# Editing an antibody Fv against a Blastomonas DUF4177 domain-containing protein

The target, a DUF4177 domain-containing protein from Blastomonas: MRIPDSRPYPVNATRGDYAVQWEYKLVTETLNADQLNEFGADGWELVMVVSPAHYVFHYFFKRGLRD

The starting Fv, numbered sequentially along each chain: VH: EVKLVESGGGLGQPGGSLRLSCATSGFTFEDYTMNWARQPPGKALEWLGFIRPKLIGETTEYSASVKGRFTISRDNSQGILYLQMNTLRAEDSATYYCARVENNAIAYWGQGTSVTVSS VL: DVLMTQTPLSLPVSLGDQASISCRFSQSILSEFGESYVEWYLQKSGQSPKLLIYKASNRFSGVPDRFSGSGSGTDFTLKISRVEAEDLGVYYCFQALLEDPTFGGGTKLEIK

Every structure and binding outcome here was computed rather than measured.

## Mutant 1

With heavy-chain Arg52 to Tyr and light-chain Ser31 to Trp, predicted binding strength shrank relative to the starting design, which remained the running best. Arg52 had rested against target Phe57, while Ser31 had only grazed target Pro52. The mutant could not be placed reliably on the target, so its contacts offered no explanation.

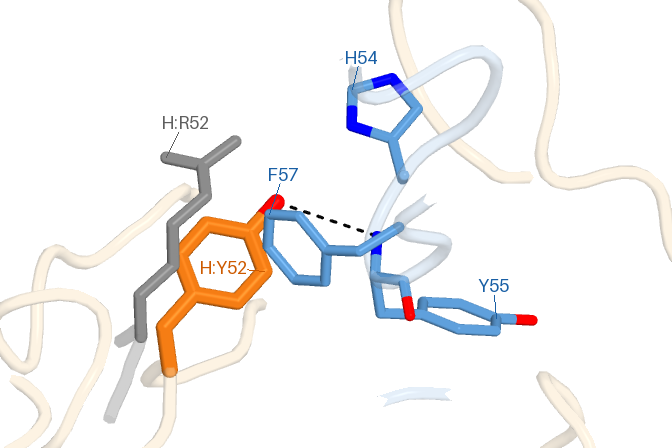
Heavy-chain Arg52 to Tyr beside target His54, Tyr55 and Phe57, with the old side chain gray, the new one orange and target residues blue. Only one of the repeated predictions is pictured each time, with dashes for its possible hydrogen bonds; the discussion ignores those that don't recur across predictions.

## Mutant 2

The mutant carrying heavy-chain Leu55 to Val, heavy-chain Asn104 to Asp and light-chain Pro101 to Leu outperformed the running best in predicted binding, and all three edits were carried forward.

Leu101 kept proline's contact with target His54 and also reached target Tyr55. Asp104 stayed against target Val56 but traded a hydrogen bond to the target Thr28 backbone for one to Thr30. The shorter Val55 gave up leucine's contacts with target Asn32, Ala33 and Leu36. Elsewhere, heavy-chain Thr33 met target Tyr55, and heavy-chain Arg52 bonded to the target His54 backbone. Closer enclosure of these two rings may have helped, though no edit was tested alone.

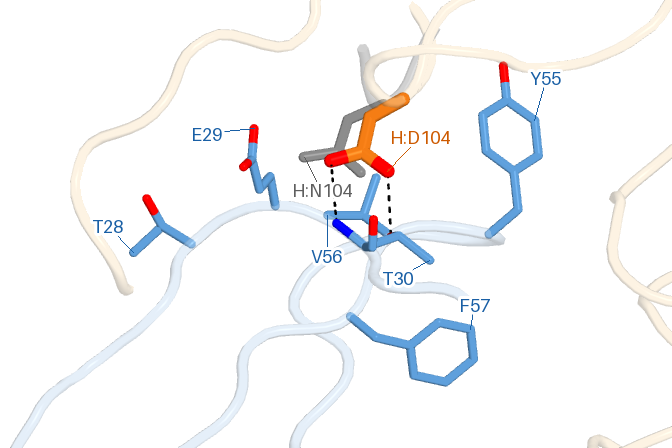
Heavy-chain Asn104 to Asp near target Thr28, Thr30 and Val56.

## Mutant 3

For heavy-chain Asp31 to Leu, heavy-chain Asp104 to Tyr and light-chain Ala96 to Ser, modelled binding was far lower. Of the original residues, only Asp104 had made firm contacts, with target Thr30 and Val56. A bulky tyrosine may not have fitted there, but no dependable structure emerged to show it.

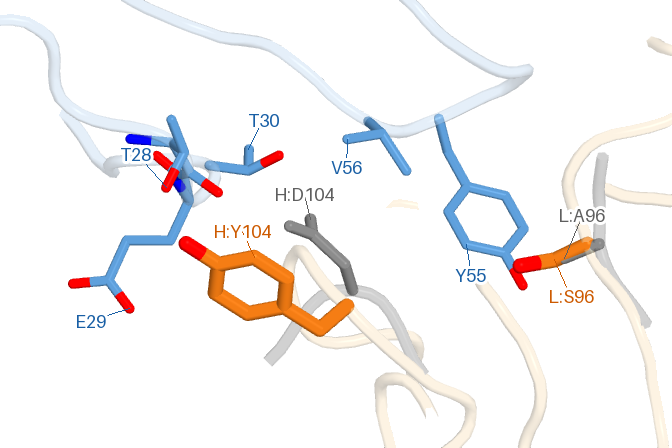
Heavy-chain Asp104 to Tyr and light-chain Ala96 to Ser, overlaid on the earlier pose near target Thr30, Tyr55 and Val56.

## Mutant 4

Next came heavy-chain Tyr32 to His and Asp104 to Asn. Predicted affinity was roughly maintained, and neither edit was kept. His32 lost a faint contact with target Asn32. Asn104 still touched target Val56, and its hydrogen bond returned from target Thr30 to the Thr28 backbone. This suggested that either small polar residue could serve at 104.

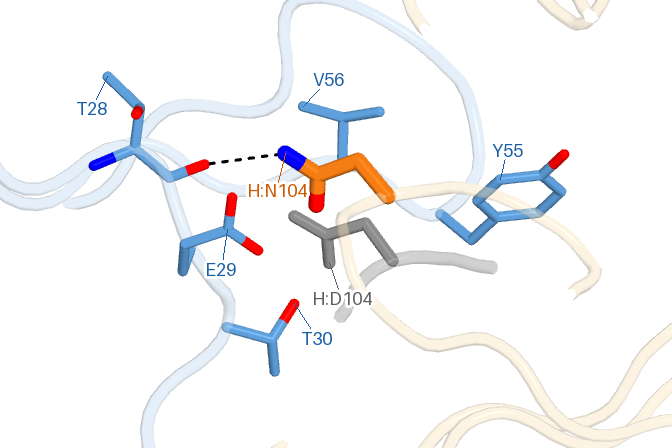
Heavy-chain Asp104 to Asn near target Thr28, Thr30 and Val56.

## Mutant 5

Heavy-chain Val101 to Tyr, heavy-chain Asp104 to Tyr and light-chain Phe33 to Val gave a binder predicted to be severely impaired, with no reliable placement. Val101 had lain against target Tyr55, Asp104 against target Thr30 and Val56, and Phe33 across target Val50, Pro52, His58 and Phe60. Crowding by the tyrosines or loss of the broad phenylalanine contact could have been responsible.

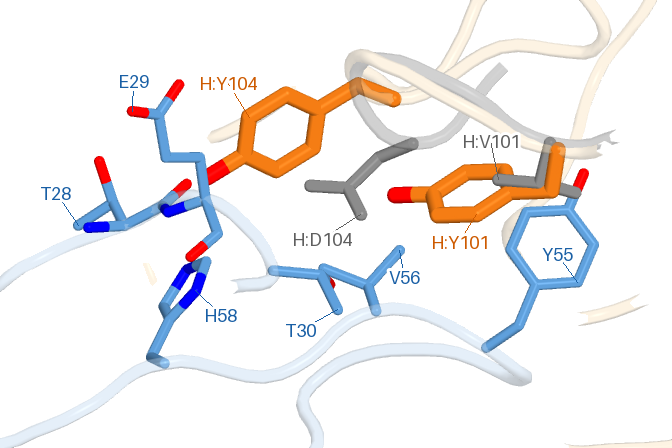
Heavy-chain Asp104 to Tyr and Val101 to Tyr, overlaid on the earlier pose near target Thr30, Tyr55 and Val56.

## Mutant 6

After heavy-chain Tyr32 to Leu, heavy-chain Asn35 to Val and light-chain Ser31 to Trp, computed engagement of the target waned sharply. The original residues had merely brushed target Asn32, Tyr55 and Pro52, respectively, and the mutant's position was uncertain, so contacts did not explain the drop.

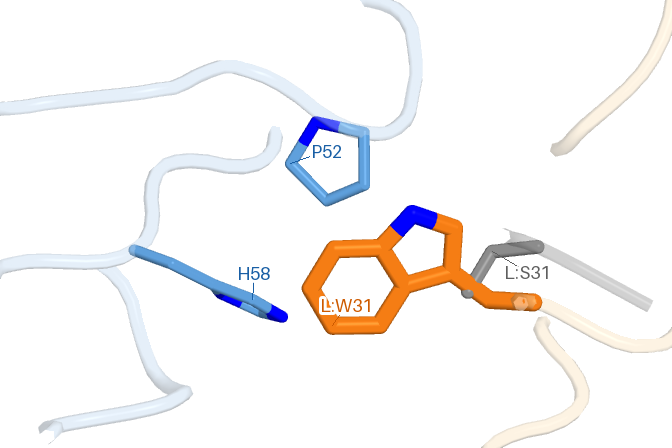
Light-chain Ser31 to Trp, overlaid on the earlier pose near target Pro52 and His58.

## Mutant 7

With heavy-chain Ile56 to Leu, predicted binding strength shrank. Both side chains leaned on target Phe57. Elsewhere, light-chain Leu97 gained contact with target Ala53 but lost its backbone hydrogen bond to target His54. Since isoleucine and leucine are the same size, branching may have mattered.

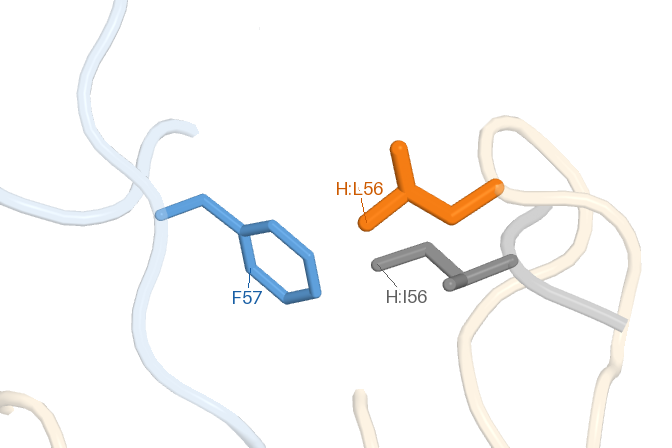
Heavy-chain Ile56 to Leu beside target Phe57.

## Mutant 8

The mutant carrying light-chain Tyr37 to Glu and Leu98 to Ile greatly underperformed the running best in predicted binding. Tyr37 had covered target Ala53 and Val56, and the Leu98 backbone had bonded to target His54. The new contacts could not be resolved, but a charged glutamate was plausibly a poor partner for that nonpolar patch.

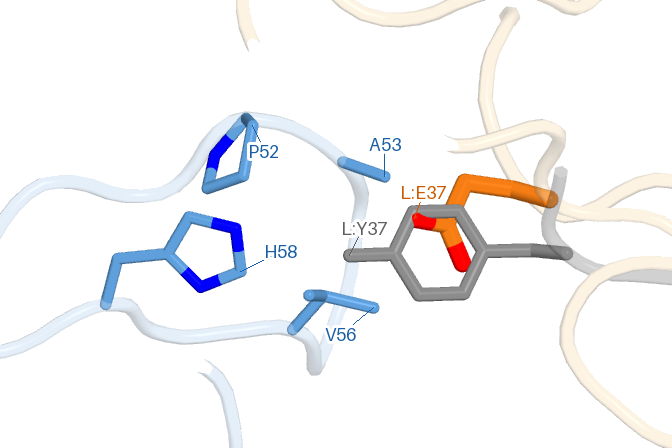
Light-chain Tyr37 to Glu near target Pro52, Ala53, Val56 and His58.

## Mutant 9

For heavy-chain Ile56 to Met, modelled binding was about steady, and isoleucine stayed. Methionine preserved the contact with target Phe57, its flexible, unbranched chain perhaps adapting to the ring better than leucine had.

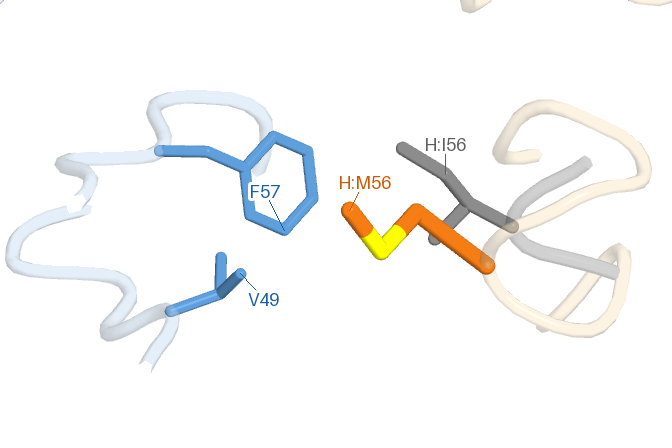
Heavy-chain Ile56 to Met near target Val49 and Phe57.

## Mutant 10

The next edits were heavy-chain Ile56 to Ser and light-chain Tyr37 to His. Predicted affinity worsened, and no trustworthy pose was found. Both edits put smaller, more polar groups where nonpolar packing had been, possibly loosening the hold on target Phe57, Ala53 and Val56.

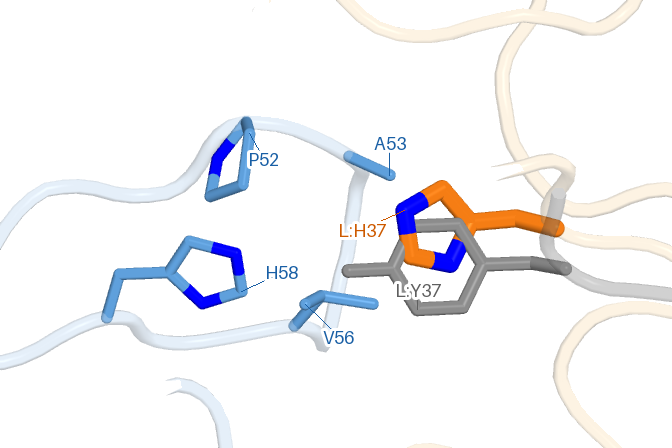
Light-chain Tyr37 to His near target Pro52, Ala53, Val56 and His58.

## Mutant 11

Light-chain Ser31 to Arg and Tyr37 to Lys yielded a binder predicted to be greatly impaired. Long, positively charged side chains replaced a serine skimming target Pro52 and a ring covering target Ala53 and Val56. Burying charge there would probably be costly, although the modelled complex was too uncertain to confirm this.

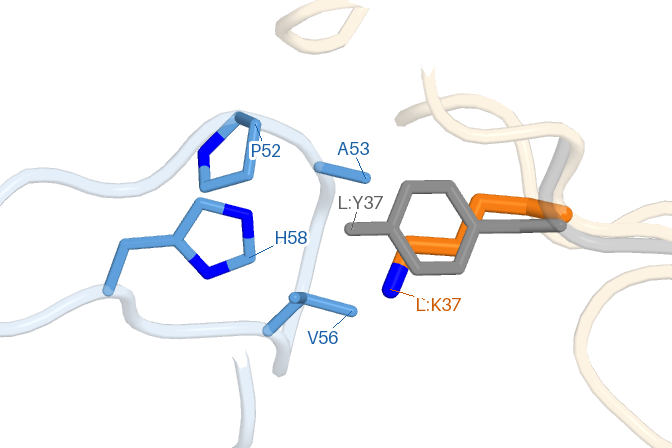
Light-chain Tyr37 to Lys, overlaid on the earlier pose near target Pro52, Ala53 and Val56.

## Mutant 12

After heavy-chain Pro53 to Leu, computed engagement intensified, and this mutant became the running best. Proline had made no consistent contact, whereas leucine reached target Thr30. Heavy-chain Asp31 and Arg52 also regained contacts with target Asn32 and Phe57, respectively, although light-chain hydrogen bonds to target His58 and Thr28 disappeared. The gain belonged to this single edit, perhaps through added packing or a less constrained loop.

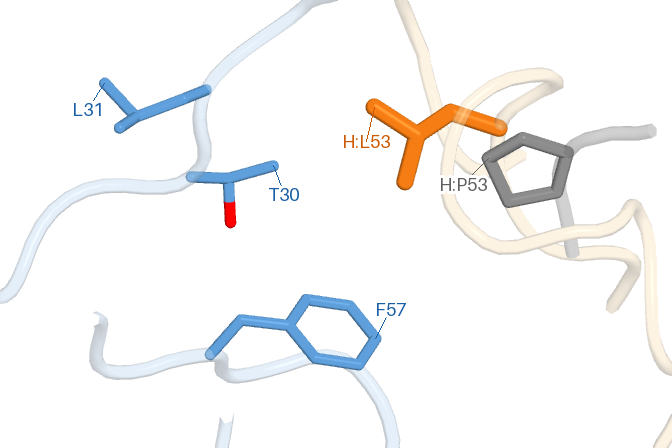
Heavy-chain Pro53 to Leu near target Thr30, Leu31 and Phe57.

## Mutant 13

With heavy-chain Asn35 to Ser and Asp104 to Asn, predicted binding strength shrank. Asn104 kept the contact with target Val56, while Ser35 lost a glancing one with target Tyr55. That tyrosine also lost heavy-chain Thr33 as a partner but gained heavy-chain Ile106 and light-chain Glu39. Because Asn104 had been tolerated in mutant 4, Ser35 seemed the likelier cause, though the contacts were inconclusive.

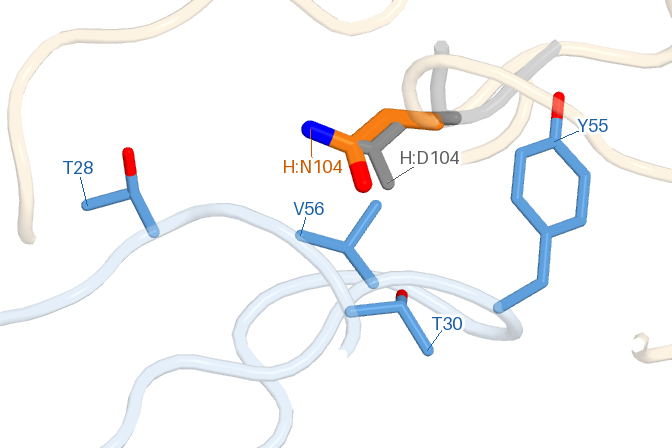
Heavy-chain Asp104 to Asn near target Thr28, Thr30, Tyr55 and Val56.

## Mutant 14

The mutant carrying light-chain Leu98 to Ser underperformed the running best in predicted binding. The backbone hydrogen bond to target His54 survived, and other light-chain bonds formed with target His54 and His58, so the contacts did not account for the decline. Leucine may have helped to support its own loop.

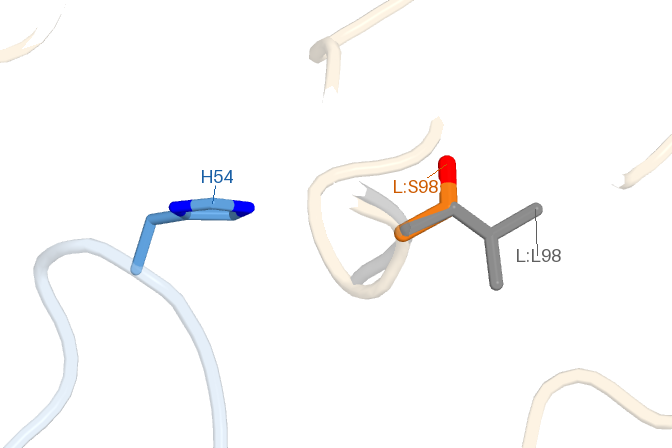
Light-chain Leu98 to Ser beside target His54.

## Mutant 15

For light-chain Tyr37 to Phe and Ala96 to Ile, modelled binding was higher, and both edits were carried forward. Phe37 shed the hydroxyl but kept the ring against target Ala53 and Val56, adding Pro52. Ile96 packed against target Ala53 and Tyr55, which alanine had scarcely reached.

Light-chain Glu35 also regained its hydrogen bond to target His58, while heavy-chain Asp31 came near the like-charged target Asp34. Fuller nonpolar packing probably outweighed any repulsion, but the two edits' contributions could not be separated.

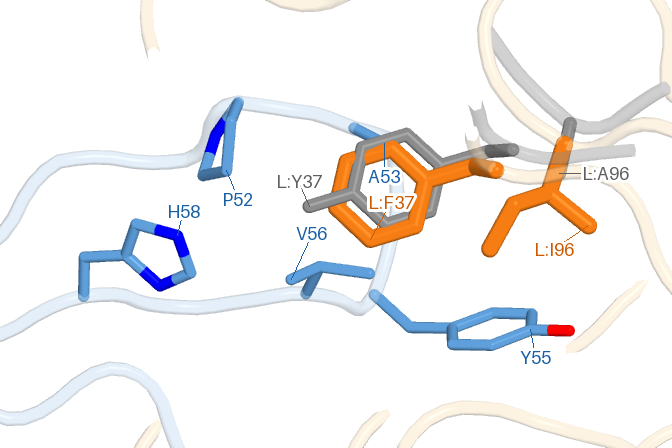
Light-chain Tyr37 to Phe and Ala96 to Ile near target Pro52, Ala53, Tyr55 and Val56.

## Mutant 16

Then came light-chain Phe33 to Val and Leu101 to Asn. Predicted affinity worsened greatly. Val33 still touched target Pro52 and His58 but no longer reached Leu26, Val50 or Phe60. Asn101 gained a hydrogen bond to target His54 but left target Tyr55, and heavy-chain Glu61 lost its own bond to that histidine. New polar contacts apparently could not replace the lost hydrophobic packing.

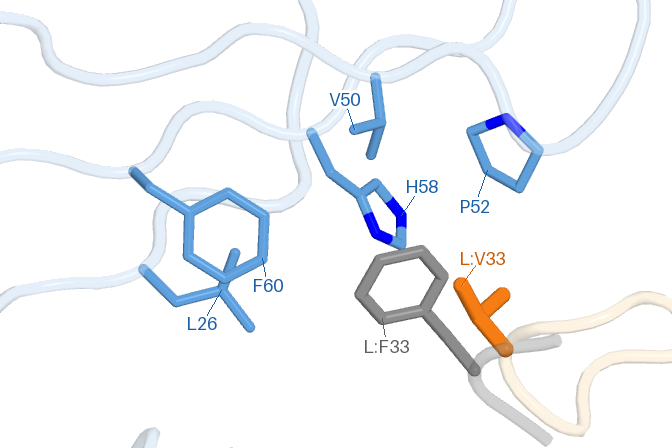
Light-chain Phe33 to Val near target Leu26, Val50, Pro52, His58 and Phe60.

## Mutant 17

Heavy-chain Ile56 to Leu, heavy-chain Ile106 to Asn and light-chain Ile96 to Phe produced a binder predicted to be severely impaired. Position 56 still met target Phe57, and 106 still only grazed target Tyr55. Phe96 kept target Tyr55 but exchanged Ala53 for Val56, and heavy-chain Leu53 lost target Thr30. Leu56 had been unfavorable alone, and the larger ring or the polar Asn106 may have added to the cost.

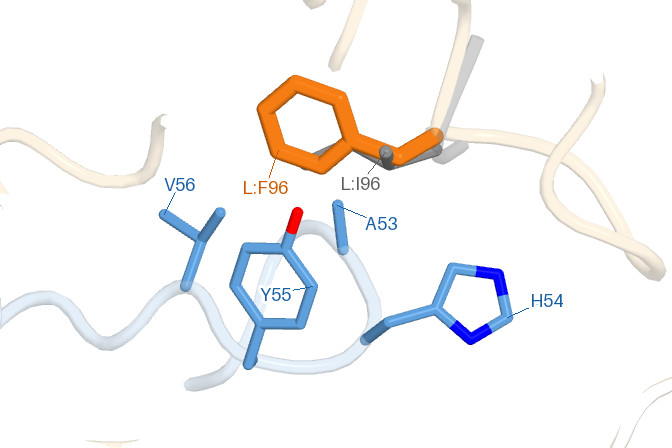
Light-chain Ile96 to Phe near target Ala53, His54, Tyr55 and Val56.

## The resulting design and what the target wants

Mutant 15 was the overall best: VH: EVKLVESGGGLGQPGGSLRLSCATSGFTFEDYTMNWARQPPGKALEWLGFIRLKVIGETTEYSASVKGRFTISRDNSQGILYLQMNTLRAEDSATYYCARVENDAIAYWGQGTSVTVSS VL: DVLMTQTPLSLPVSLGDQASISCRFSQSILSEFGESFVEWYLQKSGQSPKLLIYKASNRFSGVPDRFSGSGSGTDFTLKISRVEAEDLGVYYCFQILLEDLTFGGGTKLEIK

It carried heavy-chain Pro53 to Leu, Leu55 to Val and Asn104 to Asp, with light-chain Tyr37 to Phe, Ala96 to Ile and Pro101 to Leu. Its predicted binding was far better than the starting design's, and its interface was modelled with moderate confidence. In this model, heavy-chain Val55 did reach target Asn32, Ala33 and Leu36.

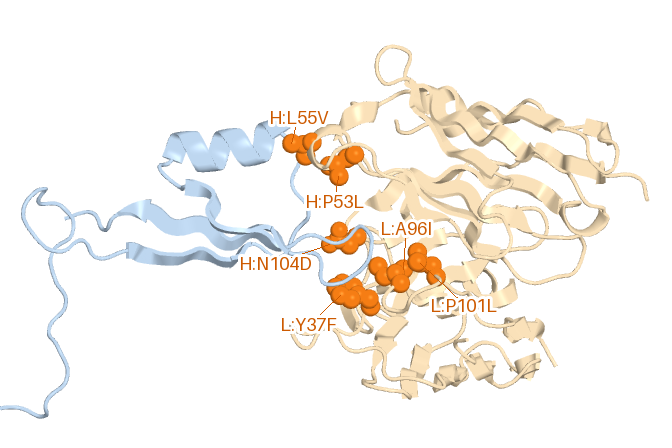
The whole final complex, with the target pale blue, the binder pale orange and side chains that differ from the start as orange spheres.

The predictions favored close, mostly nonpolar packing around the target loop from Pro52 to Phe57. On the light chain, that meant phenylalanine at 37, sizeable aliphatic residues at 96 and 101, and Phe33 extending to target Leu26, Val50 and Phe60. On the heavy chain, Thr33, Phe50 and Val101 surrounded target Tyr55, and the preferred choices were leucine at 53, isoleucine or methionine at 56, and a small polar residue such as aspartate at 104. Hydrogen bonds from heavy-chain Arg52 and Glu61 and the light-chain Leu98 backbone held target His54.

The predictions disfavored heavy-chain Leu56 and light-chain Ser98, each tested alone. Combined edits argued less directly against heavy-chain Tyr104 and, on the light chain, against Trp31, Val33, Phe96, Asn101, and histidine or a charged residue at 37. Overall, they favored keeping well-fitted hydrophobic side chains over trading them for extra hydrogen bonds.